The target was a von Willebrand factor A (VWA) domain-containing protein from a bacterium of the FCB group, and the sequence used may represent just one domain of it. The binder was a nanobody of 125 residues.

Target sequence: MENKPTNQKTQVFNVIILDRSGSMECIRKAAVDGFNETLAGIKKAQEKFADTQEHFVSLVTFCSCEMRKVFDRVPVAKAHSLTMEDYTPCCCTPLYDAMGFTITAMRNHVKDMDDVTVVVTIITDGMENASKEYDGGSIKSLVEKLRTEGWTFTYMGANQNSVEVASSMSIRNARNFDYSSEG

Starting nanobody: QVQLQESGGGLVQAGGSLRLSCAASGRTSILAVMGWFRKAPGKEREFVAAIILGSGSTYYADSVKGRFAFSRDNAKNTVYLQMNSLKPEDTAVYYCVAADFVSRAYYYEDYYRYWGQGTQVTVSS

The site combined a helical surface with a loop running from Lys132 to Tyr134 (both chains are numbered sequentially, without an antibody scheme). The target's Phe101, Thr104, Tyr134 and Leu142 offered packing surface, while its Arg107, Lys145 and Glu149 formed a charged patch. None of these nanobodies was made or assayed, so every structure and outcome described here was computed.

The starting nanobody engaged the site through CDR3. Its Phe101 lay against target Thr104, Tyr134 and Leu142, its residues 103 to 105 hydrogen-bonded to the backbone of the target loop, and its Asp100 and Arg113 formed salt bridges with target Arg107 and Glu149, respectively. This design was the first incumbent, the running best on which each change was tried.

## Trial 1: Asp110Tyr

Asp110Tyr, in CDR3, had a large negative predicted effect. The aspartate had rested against target Thr104 and Ala105 and shared a backbone hydrogen bond with Asn108. With tyrosine there, the nanobody could not be placed reliably. A bulky ring may not have fitted so close to the helix.

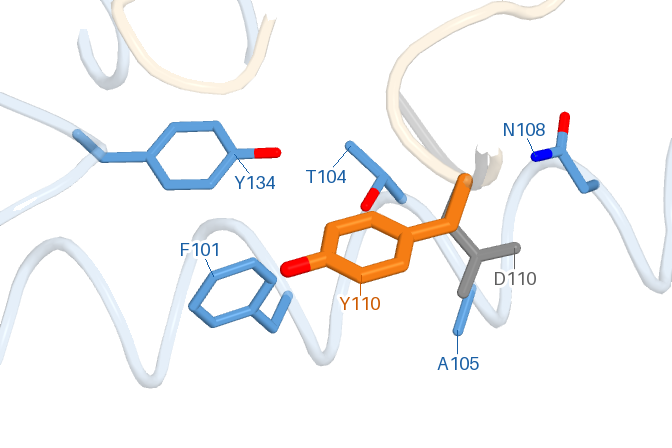
Asp110Tyr is overlaid on the incumbent's pose near target Thr104, Ala105 and Asn108, with the old side chain gray, the new one orange and target residues blue. In every panel, a dashed line is a polar contact in that particular model; some don't hold up in repeat predictions, and the text doesn't count them.

## Trial 2: Ser103His and Arg104Asp

Together, the CDR3 changes Ser103His and Arg104Asp scored far below the incumbent. Ser103 had hydrogen-bonded to the backbone of target Glu133 and touched Tyr134. Arg104 had bonded to the backbone of target Lys132 and lain along Glu133, pairing with it main chain to main chain. The variant had no dependable binding geometry. Histidine may have crowded the loop, or aspartate may have repelled Glu133, but the trial did not separate the two.

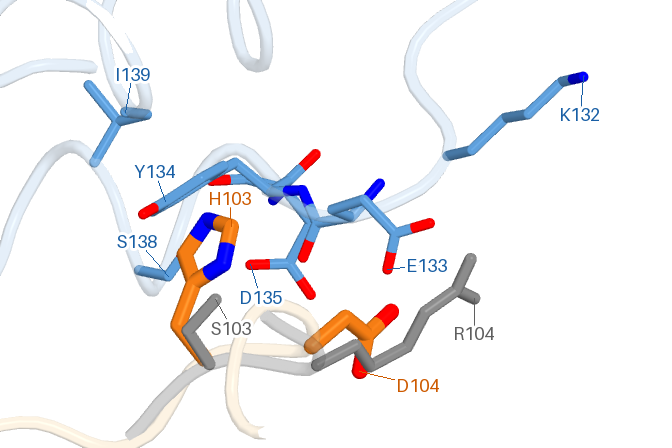
Ser103His and Arg104Asp are superimposed on the incumbent's pose beside target Lys132, Glu133 and Tyr134.

## Trial 3: Arg113Asp

Reversing a charge near the end of CDR3 with Arg113Asp gave a poorer predicted binder. The arginine had formed a salt bridge with target Glu149 while leaning on the like-charged Arg107. Aspartate bridged to Arg107 instead, and binder Asp110 gained a hydrogen bond to target Asn108. Those gains were perhaps outweighed by having less nonpolar surface and another negative charge in the neighborhood of Glu149.

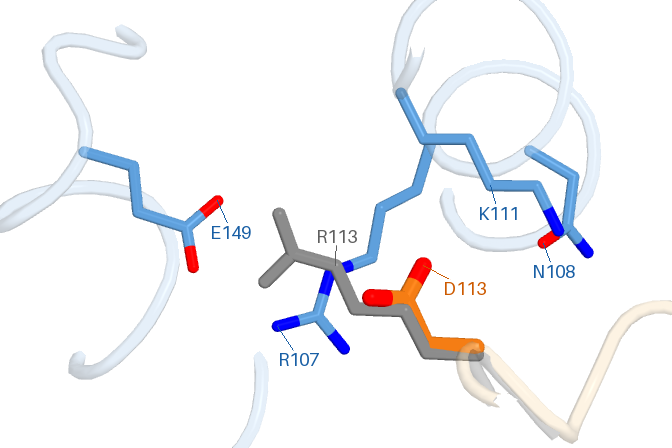
Arg113Asp is shown among target Arg107, Asn108, Lys111 and Glu149.

## Trial 4: Asp100Glu and Phe101Thr

The CDR3 pair Asp100Glu and Phe101Thr was predicted to destabilize the complex severely. Asp100 had paired with target Arg107 and contacted Lys145, while the binder's Phe101 had covered target Thor104, Tyr134 and Leu142. No trustworthy arrangement emerged afterward. A small, polar threonine probably could not replace the ring's packing, although the longer acid may also have disturbed the salt bridge.

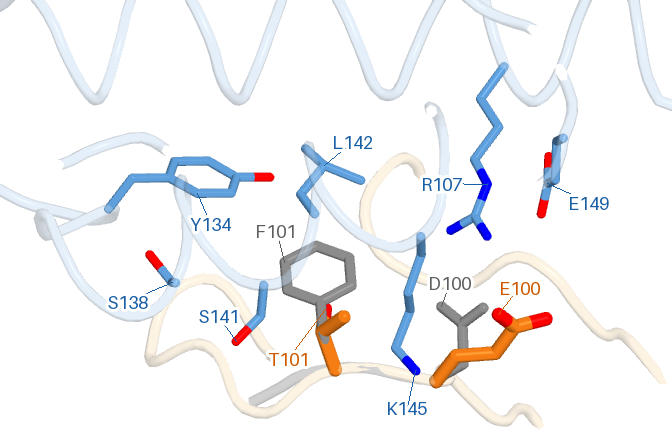
Asp100Glu and Phe101Thr are laid onto the incumbent's pose near target Arg107, Tyr134, Leu142 and Lys145.

## Trial 5: Ser103Leu

Ser103Leu on its own was computed to be strongly unfavorable. Leucine had no hydroxyl to reproduce the serine's hydrogen bond to the backbone of target Glu133, and it brought extra bulk to a position adjoining Tyr134. The nanobody's placement became uncertain, suggesting that this spot needed a small side chain, a hydrogen-bonding one, or both.

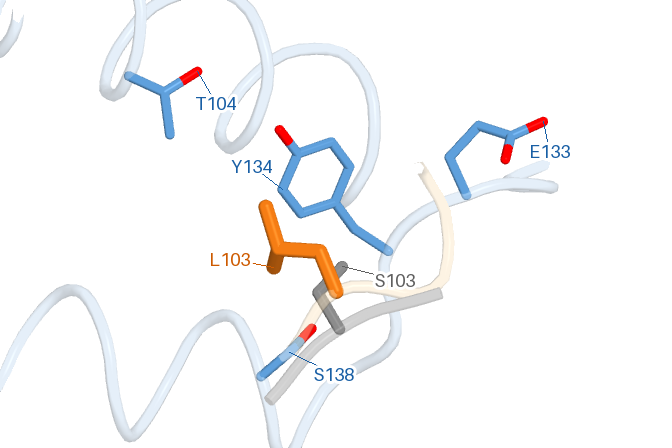
Ser103Leu appears with target Thr104, Glu133, Tyr134 and Ser138.

## Trial 6: Ile52Arg

Ile52Arg, in CDR2, scored above the starting design and was carried forward in a new incumbent. Neither isoleucine nor arginine made a lasting contact with the target, but binder Val102 gained a backbone hydrogen bond with target Ser138. The change may have influenced how CDR3 sat, though the contacts offered no direct explanation.

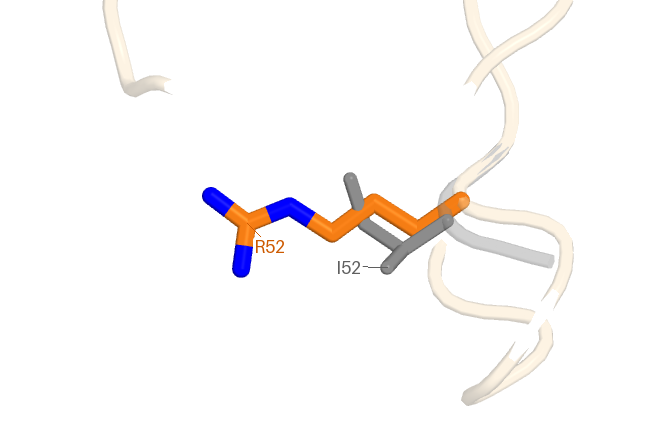
Ile52Arg is shown with no target residue near enough to be drawn.

## Trial 7: Arg104Ile and Tyr112Ala

Combining Arg104Ile with Tyr112Ala in CDR3 produced a much poorer predicted binder. In the incumbent, Arg104 lay against target Glu133 and paired with its backbone, whereas Tyr112 only grazed target Asn108. The variant could not be positioned with confidence. Isoleucine, which branches close to the main chain, may have disturbed the pairing, or removing the tyrosine ring may have deprived CDR3 of internal support.

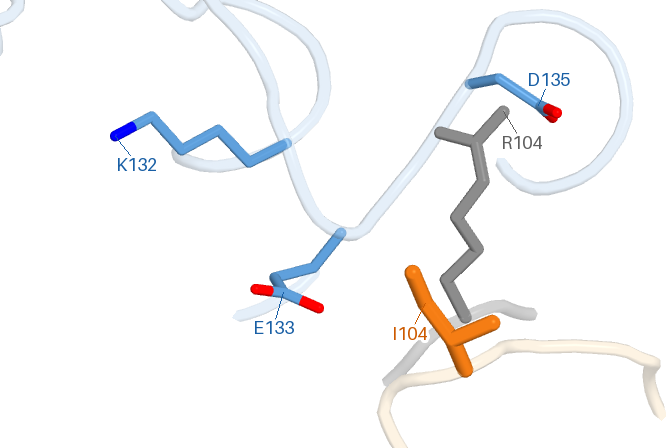
Arg104Ile is overlaid on the incumbent's pose next to target Lys132, Glu133 and Asp135.

## Trial 8: Tyr108Phe

The predicted effect of Tyr108Phe in CDR3 was about neutral, and the incumbent stayed. Phenylalanine kept the tyrosine's packing against target Phe101 and Glu133, so the hydroxyl appeared dispensable. The neighboring binder residue Tyr107 lost its hydrogen bond and packing with Glu133, at no evident net cost.

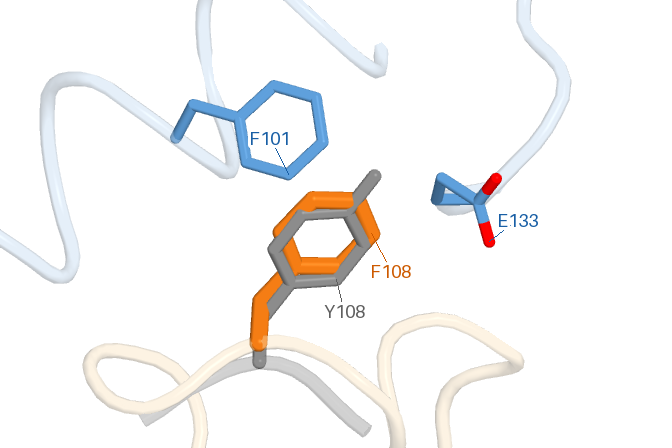
Tyr108Phe is drawn with target Phe101 and Glu133.

## Trial 9: Arg104Lys and Ala105His

Arg104Lys with Ala105His was computed to be highly unfavorable. These CDR3 residues had followed the target loop, Arg104 along Glu133 and Ala105 against Tyr134, and no reliable complex was obtained once they were replaced. Since lysine preserved the positive charge, crowding by histidine was a plausible cause, but neither change was tried alone.

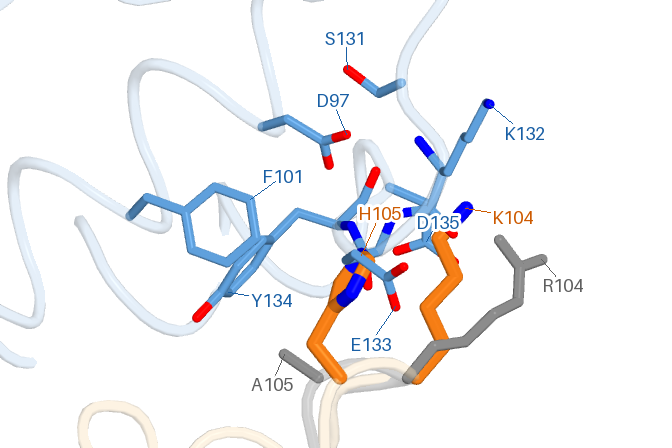
Arg104Lys and Ala105His are superimposed on the incumbent's pose near target Phe101, Lys132, Glu133 and Tyr134.

## Trial 10: Val102Ile

Val102Ile in CDR3 scored roughly level with the incumbent and was not kept. The backbone hydrogen bond with target Ser138 survived, and the added carbon found no new partner. Binder Tyr107 again lost its contacts with target Glu133. Position 102 seemed to tolerate a slightly larger branched side chain without profiting from it.

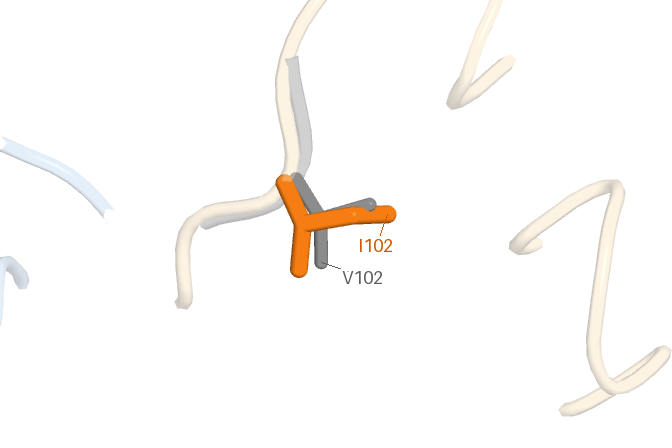
Val102Ile is shown in close-up, with no target residue within drawing range.

## Trial 11: Ser103Arg

Ser103Arg was predicted to destabilize the complex greatly. The serine had fitted against target Tyr134 while bonding to the Glu133 backbone, and arginine left the binding geometry unresolved. Arginine is a capable hydrogen-bond donor, so polarity alone was apparently insufficient, and the donor probably had to sit on a short side chain.

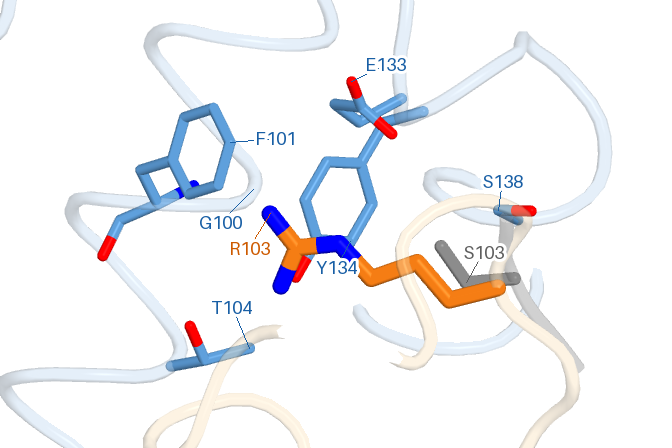
Ser103Arg is laid onto the incumbent's pose among target Phe101, Thr104, Glu133 and Tyr134.

## Trial 12: Ser103Met

With Ser103Met, the design scored far below the incumbent. Methionine, though flexible and unbranched, could not replace the serine's hydrogen bond to target Glu133, and the model gave no convincing placement. Alongside leucine and arginine, it pointed to limited room beside the target loop, whatever the chemistry of the larger residue.

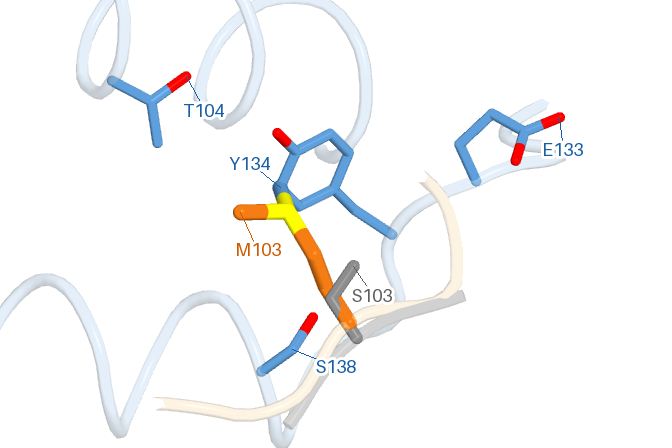
Ser103Met is shown beside target Thr104, Glu133, Tyr134 and Ser138.

## Trial 13: Tyr108Met

The predicted effect of Tyr108Met was strongly negative. Methionine still reached target Phe101 but no longer lay against Glu133, and the binder's own Phe101 lost contact with target Thr104. Because phenylalanine had been tolerated at position 108, the likely requirement was a flat aromatic ring broad enough to span the target's helix and loop.

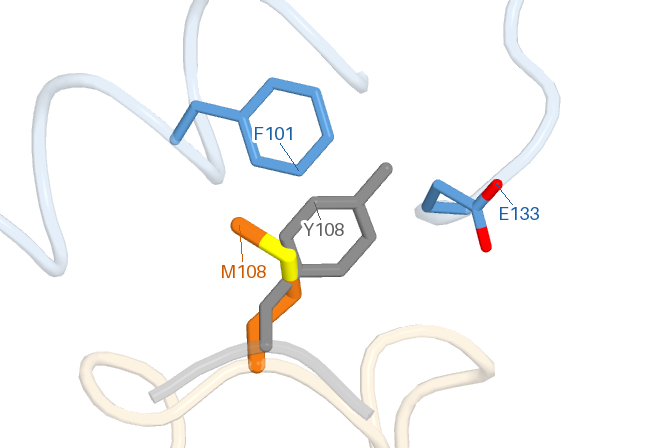
Tyr108Met appears next to target Phe101 and Glu133.

## Trial 14: Ile30Ser and Arg113Tyr

Ile30Ser in CDR1 and Arg113Tyr in CDR3 were together predicted to stabilize the complex, and both entered the incumbent. Position 30 had no persistent target contact before or after. At 113, tyrosine gave up the salt bridge to target Glu149 but removed the positive charge beside Arg107. It retained the packing against Arg107 and a backbone hydrogen bond with target Lys111, and it added packing against that lysine. A neutral ring plausibly suited the long hydrocarbon stems of these basic residues, although a contribution from Ile30Ser could not be excluded.

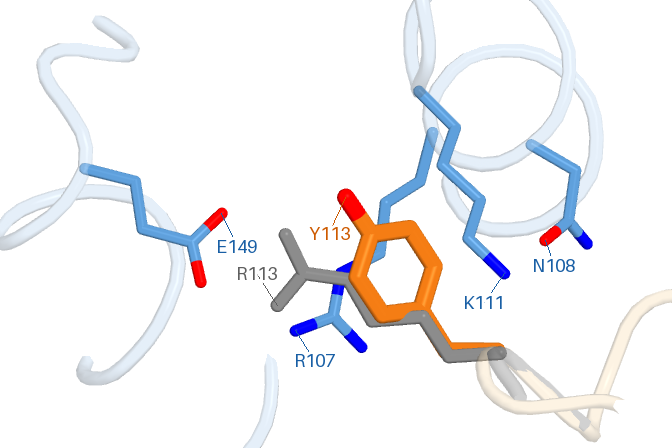
Arg113Tyr is drawn among target Arg107, Asn108, Lys111 and Glu149.

## Trial 15: Tyr111Phe and Tyr113Val

The CDR3 changes Tyr111Phe and Tyr113Val were computed to be about neutral, leaving the incumbent in place. Either ring at 111 only brushed target Thr104 and Tyr134, and valine at 113 preserved the tyrosine's contacts with target Arg107 and Lys111. A backbone hydrogen bond appeared between binder Tyr112 and target Asn108, while the one between binder Val102 and target Ser138 disappeared. In this combination at least, uncharged packing at 113 seemed not to require a ring.

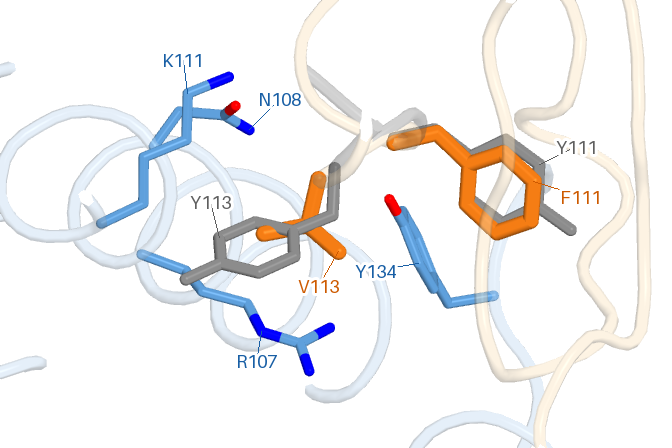
Tyr111Phe and Tyr113Val are shown with target Arg107, Asn108, Lys111 and Tyr134.

## The resulting design and what the predictions favored

The best design carried Ile30Ser, Ile52Arg and Arg113Tyr. It was a far better predicted binder than the starting nanobody, and its interface was modelled with confidence.

Final nanobody: QVQLQESGGGLVQAGGSLRLSCAASGRTSSLAVMGWFRKAPGKEREFVAAIRLGSGSTYYADSVKGRFAFSRDNAKNTVYLQMNSLKPEDTAVYYCVAADFVSRAYYYEDYYYYWGQGTQVTVSS

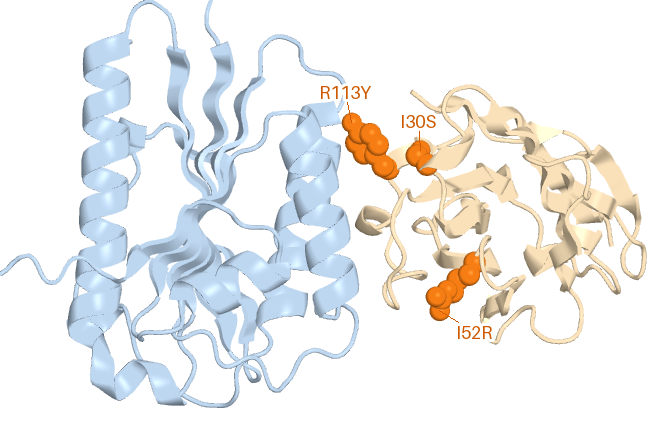
The whole final complex is shown with the target pale blue, the binder pale orange and the side chains from Ile30Ser, Ile52Arg and Arg113Tyr as orange spheres.

The predictions favored an interface carried by CDR3, fitted closely to target Glu133 and Tyr134 and the adjoining helices. The clearest preferences in the binder were a small hydrogen-bonding serine at 103, an aromatic ring at 108, and compact aspartate over tyrosine at 110. The salt-bridging Asp100, hydrophobic Phe101, backbone-paired Arg104 and small Ala105 also looked worth preserving, though they were only changed in pairs.

At binder position 113, the better predicted designs had an uncharged side chain lying against target Arg107 and Lys111, always accompanied by Ser30. Arg52 was favored despite having no steady contact with the target. The predictions argued against adding bulk at 103 or 110, removing the ring at 108, and placing aspartate at 113, even though it formed a salt bridge there.